Side-chain replacements in a minibinder against a bacterial DUF2853 domain-containing protein

The site on this bacterial DUF2853 domain-containing protein poses a mixed chemical problem. Its largely helical surface sets nonpolar side chains and tyrosines beside lysines and arginines, so a binder must cover hydrophobic surface while leaving polar groups paired or open to water. The binder here is a helical, 90-residue minibinder. All structures and binding changes are predictions of a computational model, not measurements.

Target sequence: MAKAADYMDNVKKYDSGASEAVIQKICNYLGIALTNRDSSLVSCSDQTEIDRVVKGFCAKKLGQNASDAQTACEAVCATMKEDRMKSRVTFYYLLAKNSGGLGQFGG

Starting binder sequence: SRAVRAVRSDFRDMVLGLEEFLDILRDLQRAGASTGEIEELKRMLREFIREVREISERRIRTELAGESPAVRRAFAAEVDRSLGRLARQI

Folding the sequences together gives this model.
Amino acid sequence: MAKAADYMDNVKKYDSGASEAVIQKICNYLGIALTNRDSSLVSCSDQTEIDRVVKGFCAKKLGQNASDAQTACEAVCATMKEDRMKSRVTFYYLLAKNSGGLGQFGG
Amino acid sequence: SRAVRAVRSDFRDMVLGLEEFLDILRDLQRAGASTGEIEELKRMLREFIREVREISERRIRTELAGESPAVRRAFAAEVDRSLGRLARQI
Repeated sequence: MAKAADYMDNVKKYDSGASEAVIQKICNYLGIALTNRDSSLVSCSDQTEIDRVVKGFCAKKLGQNASDAQTACEAVCATMKEDRMKSRVTFYYLLAKNSGGLGQFGG
Repeated sequence: SRAVRAVRSDFRDMVLGLEEFLDILRDLQRAGASTGEIEELKRMLREFIREVREISERRIRTELAGESPAVRRAFAAEVDRSLGRLARQI
């Protein structure tokens, strides 16, 4: 099982106040994706991957419609532009934070 | 109770995550991904379902120990039903 501690440094690069408890819940959600290096990263140039994030996490967990979710993903991609290898944990954290959805993860 | 809501919420988060990766598996199958890649993802999905079940059963025994047997049985049935459905989709 993935441990939030392993991801905290990268998350805190974008939100110094991020709580480990919230990140552990995101790790629980991401589960299997974090067991493989390629699937633990997000490619912003791969629209098929972004569509999966929009259809899955954004729609089902955050309750966003497709248009708002696409815009939210684009914003996170821009925020994380300096990370060439974008952590999926950080990506999903920022999606939740920017939508006001951290409360769903206890935060 | 607060404990039941927390345990159920965590479980449902893990189920939603597993559903997202089942979508990925189906997309890879449709795109003609290699047999090795497909079988490795299936193995990882099955392993994760086992882990989710074990975590949930442990939390029933520990965090829900103060709940009535009916409450514990109802959540255990939800776990069995949800994970069984997901396993059949692999």

Design 1. The replacement is G to A at position 36, in helix 2 of the binder, where the glycine has no persistent contact with the target. Compared with the starting design, which is the current lead, predicted binding is equivalent. The alanine also lies away from the target, which probably explains the result, and it is not kept.

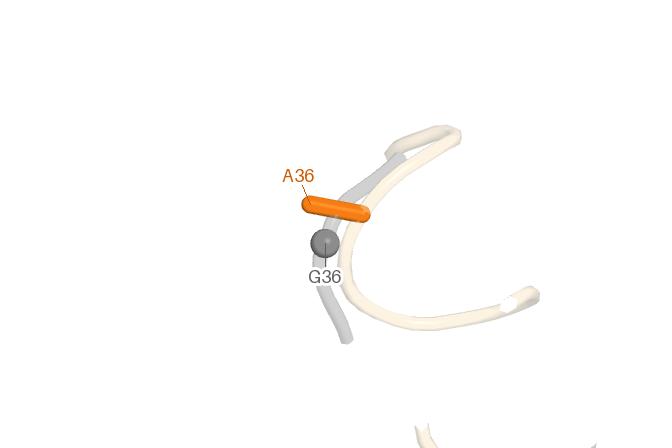
G to A at binder position 36, with the old residue in gray and the new in orange; target residues, blue in close-ups, are too distant to be drawn. Here and below, any dashes link polar atoms that lie close in one sampled model; the discussion ignores those that don't recur across predictions.

Design 2. F to I at position 21, in helix 1, replaces a ring that rests against target I32 and A33. The replacement is predicted to reduce affinity. The isoleucine variant cannot be placed reliably on the target, so its contacts are unknown. A smaller, branched side chain may cover this nonpolar patch less well, and F21 stays.

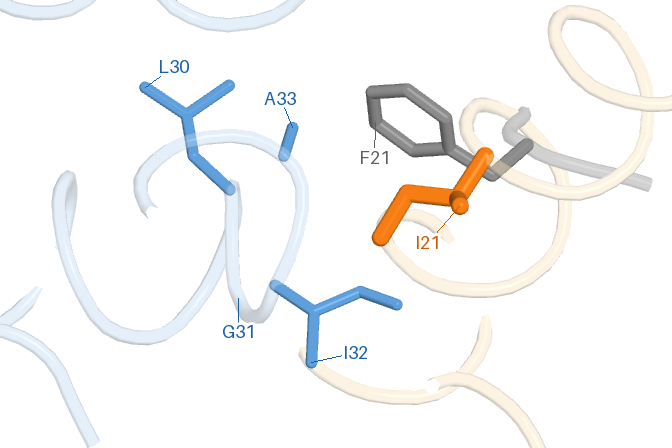
F to I at binder position 21, with target L30, G31, I32 and A33.

Design 3. F to E at position 48, in helix 2, puts an acid in place of a ring that contacts target M1, G31 and I32. Modelled binding holds. The glutamate retains the I32 contact, while binder M14 loses target N28. The ring therefore seems dispensable, but the current lead is unchanged.

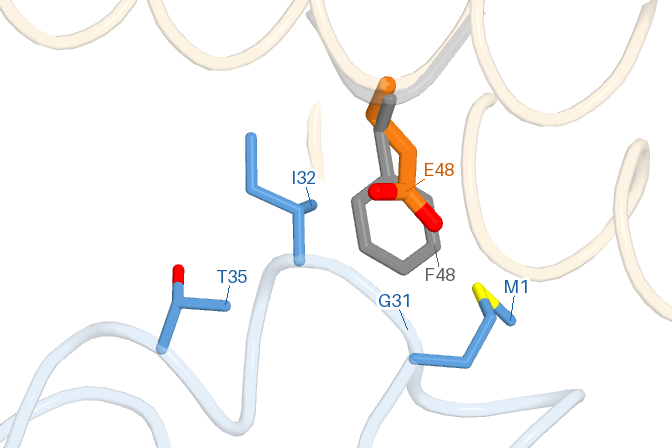
F to E at binder position 48, with target M1, G31, I32 and T35.

Design 4. I to R at position 24, in helix 1, replaces a side chain lying against target R52. This makes for a far better predicted binder, which becomes the current lead. The arginine contacts target S39 and R52, despite the nearby positive charges of R52 and R88. Binder E20 gains a hydrogen bond to the target F57 backbone, and binder D23 and D27 meet target R52 and T48 respectively, while binder M14 loses target N28. These shifts suggest that helix 1 seats better without the β-branched isoleucine.

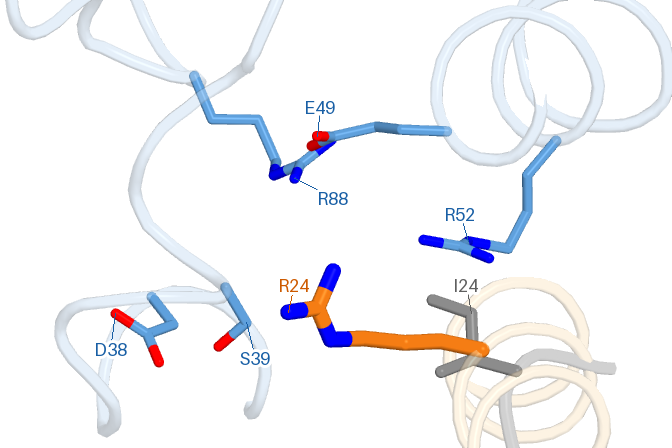
I to R at binder position 24, with target D38, S39, E49, R52 and R88.

Design 5. M to R at position 14, in helix 1, replaces a methionine that only grazes target M1 and N28. Relative to the current lead, the computed outcome is a gain, and R14 is carried forward. The arginine settles against N28, although binder D10 loses its salt bridge to target K25 and binder E51 its hydrogen bond to the target M1 backbone. A long polar side chain may suit the asparagine better than methionine does.

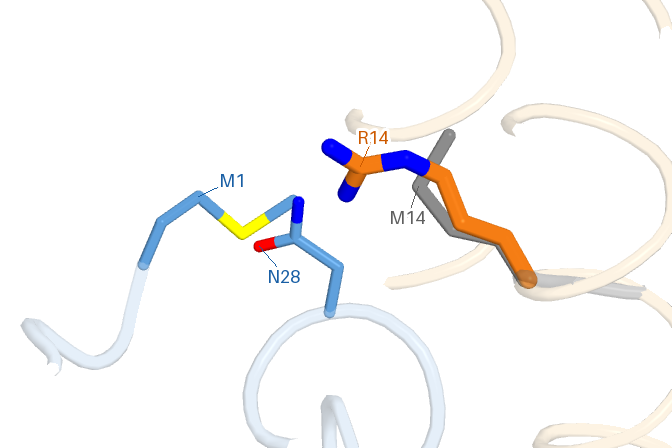
M to R at binder position 14, with target M1 and N28.

Design 6. F to G at position 48 removes the helix 2 ring that lies across target M1, G31 and I32. Predicted binding is better than for the current lead, and G48 is adopted. The glycine only brushes I32. Binder M44 gains target N36, and binder L45 loses target I32. Since glutamate here was neutral in an earlier background, having no side chain may let helix 2 settle differently, though the contacts do not establish this.

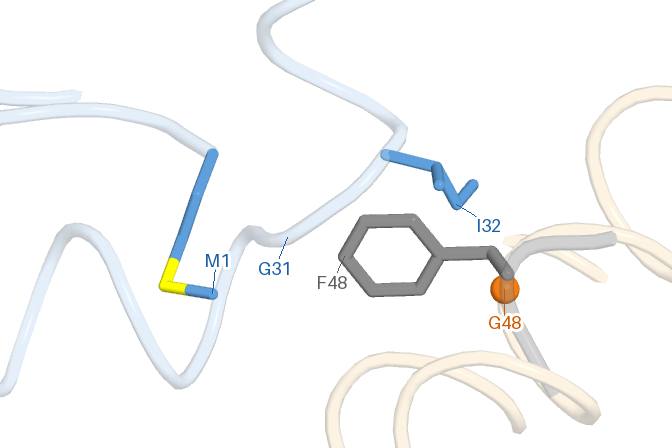
F to G at binder position 48, with target M1, G31 and I32.

Design 7. F to L at position 75 alters a helix 3 residue with no lasting target contact. The replacement is predicted to be affinity-neutral and is not retained. Binder E51 picks up a contact with target M1, but the leucine itself stays outside the interface, where another nonpolar residue appears to serve equally well.

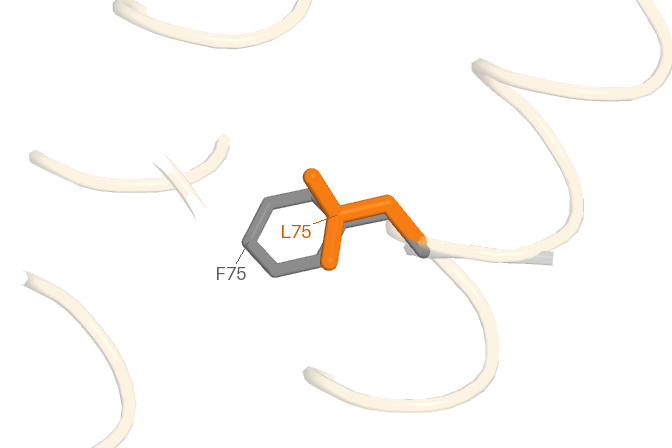
F to L at binder position 75, with no target residue near enough to draw.

Design 8. G to V at position 17 adds a branched side chain where helix 1 passes lightly over target Y29. Modelled binding worsens, and G17 stays. The valine contacts target Y29 and L30, binder D13 gains Y29, and binder F21 gains target S39 and R88. However, binder R14 loses target N28, and binder L16 loses target Y29 and K61. The added bulk probably shifts the helix, at a cost the new contacts do not repay.

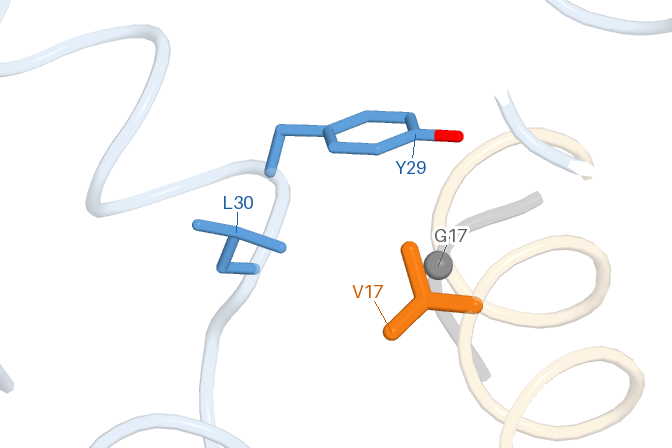
G to V at binder position 17, with target Y29 and L30.

Design 9. D to N at position 27, in helix 1, neutralizes an aspartate that contacts target T48 and forms a salt bridge with target R52. This makes for an essentially unchanged binder in the prediction, and D27 remains. The asparagine keeps T48 and hydrogen-bonds to R52, suggesting that a neutral polar partner is sufficient.

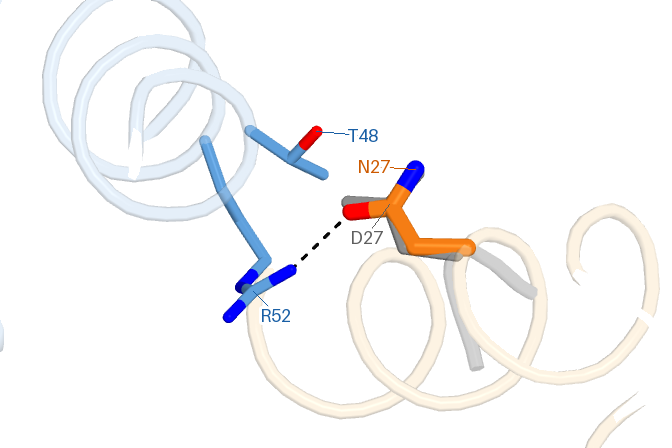
D to N at binder position 27, with target T48 and R52.

Design 10. D to Q at position 23, in helix 1, replaces an acid that lies against target R52. The computed outcome is neither a gain nor a loss, and the current lead stands. The glutamine makes the same contact, so negative charge seems unnecessary here.

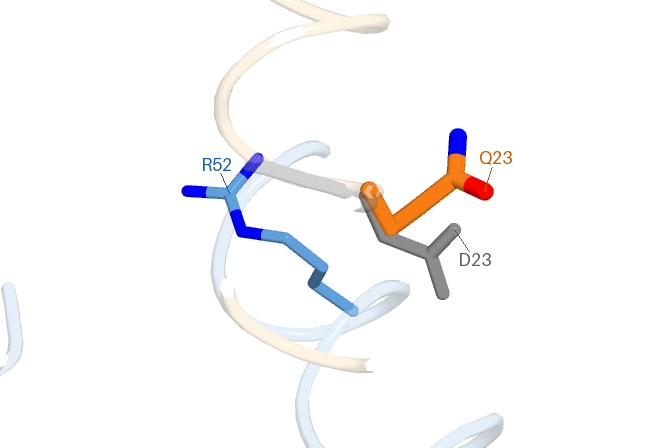
D to Q at binder position 23, with target R52.

Design 11. R to L at position 24 removes a positive side chain that contacts target S39 and R52 and sits near R88. Predicted binding is equivalent to that of the current lead, which keeps R24. The leucine contacts R52 but not S39. Because this isomer of isoleucine matches arginine, the earlier gain probably reflects the removal of branching next to the backbone more than the addition of charge.

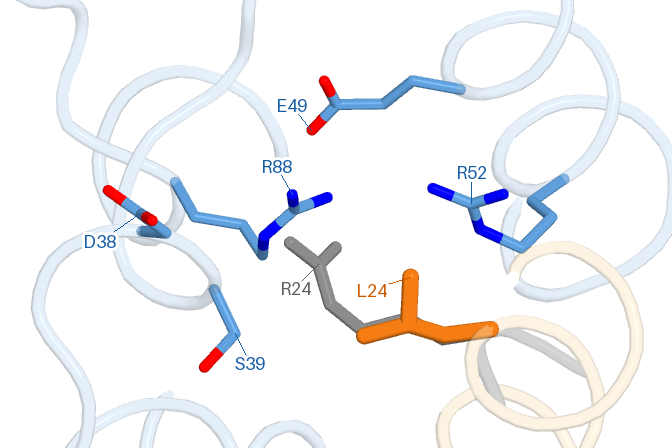
R to L at binder position 24, with target D38, S39, E49, R52 and R88.

Design 12. I to Y at position 55, in helix 2, enlarges a residue in marginal contact with target M1. The replacement is computed to be affinity-neutral and is set aside. The tyrosine finds no consistent partner on the target, suggesting that this peripheral position contributes little.

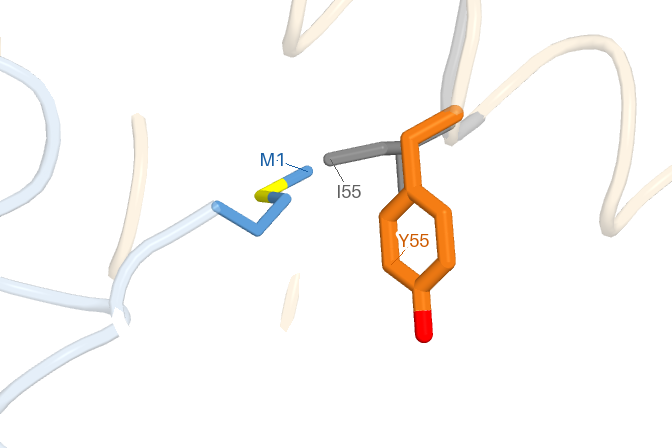
I to Y at binder position 55, with target M1.

Design 13. G to L at position 17 places a large aliphatic side chain where glycine skims target Y29. Predicted binding weakens, and the glycine is retained. Like valine, leucine contacts target Y29 and L30, with binder D13 gaining Y29 and binder F21 gaining target S39 and R88. Binder R14 loses target N28, and binder E20 loses its hydrogen bond to Y29 and its packing against target Y92. Leucine is generally comfortable in helices, so crowding is the likelier common cause.

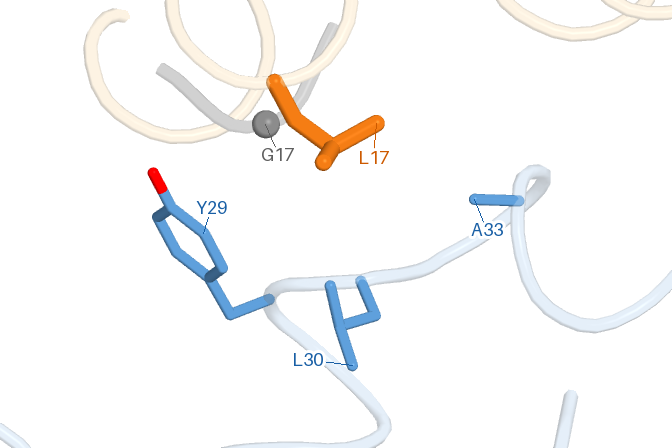
G to L at binder position 17, with target Y29, L30 and A33.

Design 14. R to Q at position 24 puts a neutral amide in place of the arginine beside target S39 and R52. The result is a binder of about the same expected strength, and the current lead is unchanged. The glutamine contacts R52, and binder E47 gains target I32. Neither the positive charge nor the S39 contact appears essential.

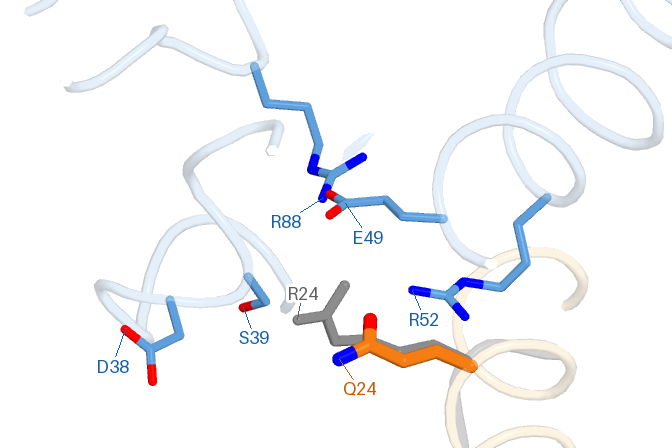
R to Q at binder position 24, with target D38, S39, E49, R52 and R88.

Design 15. R to Y at position 24 exchanges the same arginine, in contact with target S39 and R52, for an aromatic residue. The predicted outcome is level with the current lead, so R24 stays. The tyrosine preserves both contacts. Like arginine, leucine and glutamine, it is unbranched at the β-carbon, which supports an explanation based on shape near the backbone.

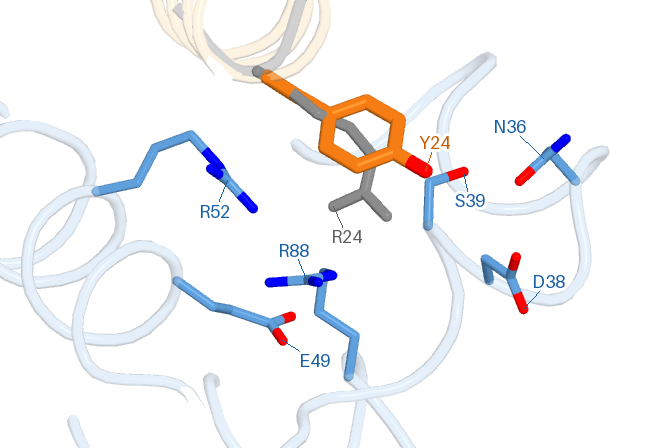
R to Y at binder position 24, with target N36, D38, S39, E49, R52 and R88.

Design 16. E to Q at position 51, in helix 2, neutralizes a glutamate that only just reaches target I32. Computed binding is equivalent to that of the current lead, and the replacement is not adopted. The glutamine makes glancing contact with target M1 and I32, so this position is probably too loosely engaged for its charge to matter.

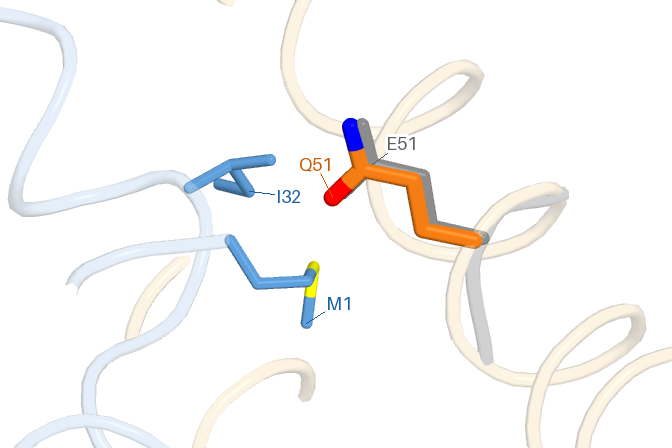
E to Q at binder position 51, with target M1 and I32.

The best design overall is design 6, which combines I to R at position 24, M to R at position 14 and F to G at position 48. It is predicted to bind far better than the starting design, and its interface is modelled with confidence.

Final binder sequence: SRAVRAVRSDFRDRVLGLEEFLDRLRDLQRAGASTGEIEELKRMLREGIREVREISERRIRTELAGESPAVRRAFAAEVDRSLGRLARQI

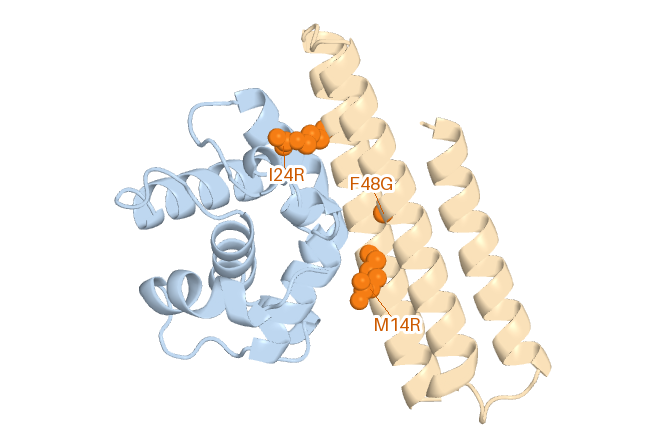
The final complex, with the target in pale blue, the binder in pale orange and the side chains that differ from the start as orange spheres.

The predictions favor an interface carried by binder helix 1. Binder D13 forms a salt bridge with target K61, and binder L16 lies against target Y29, K60 and K61. Binder E20 hydrogen-bonds to target Y29, Y92 and the F57 backbone. These binder positions are not varied, so their importance is inferred from contacts alone. Over target I32 and A33, binder position 21 prefers phenylalanine to isoleucine, and beside target N28, position 14 prefers arginine to methionine.

Around target R52, shape appears to matter more than charge. Binder position 24 accepts arginine, leucine, glutamine or tyrosine, and positions 23 and 27 each accept an acid or an amide when changed singly. Helix 2 plays a smaller part, with binder M44 against target N36 and glycine favored at position 48. The choices to avoid, according to the predictions, are isoleucine at position 21 or 24 and added bulk at position 17, where glycine seems to leave room for helix 1 to lie close to target Y29.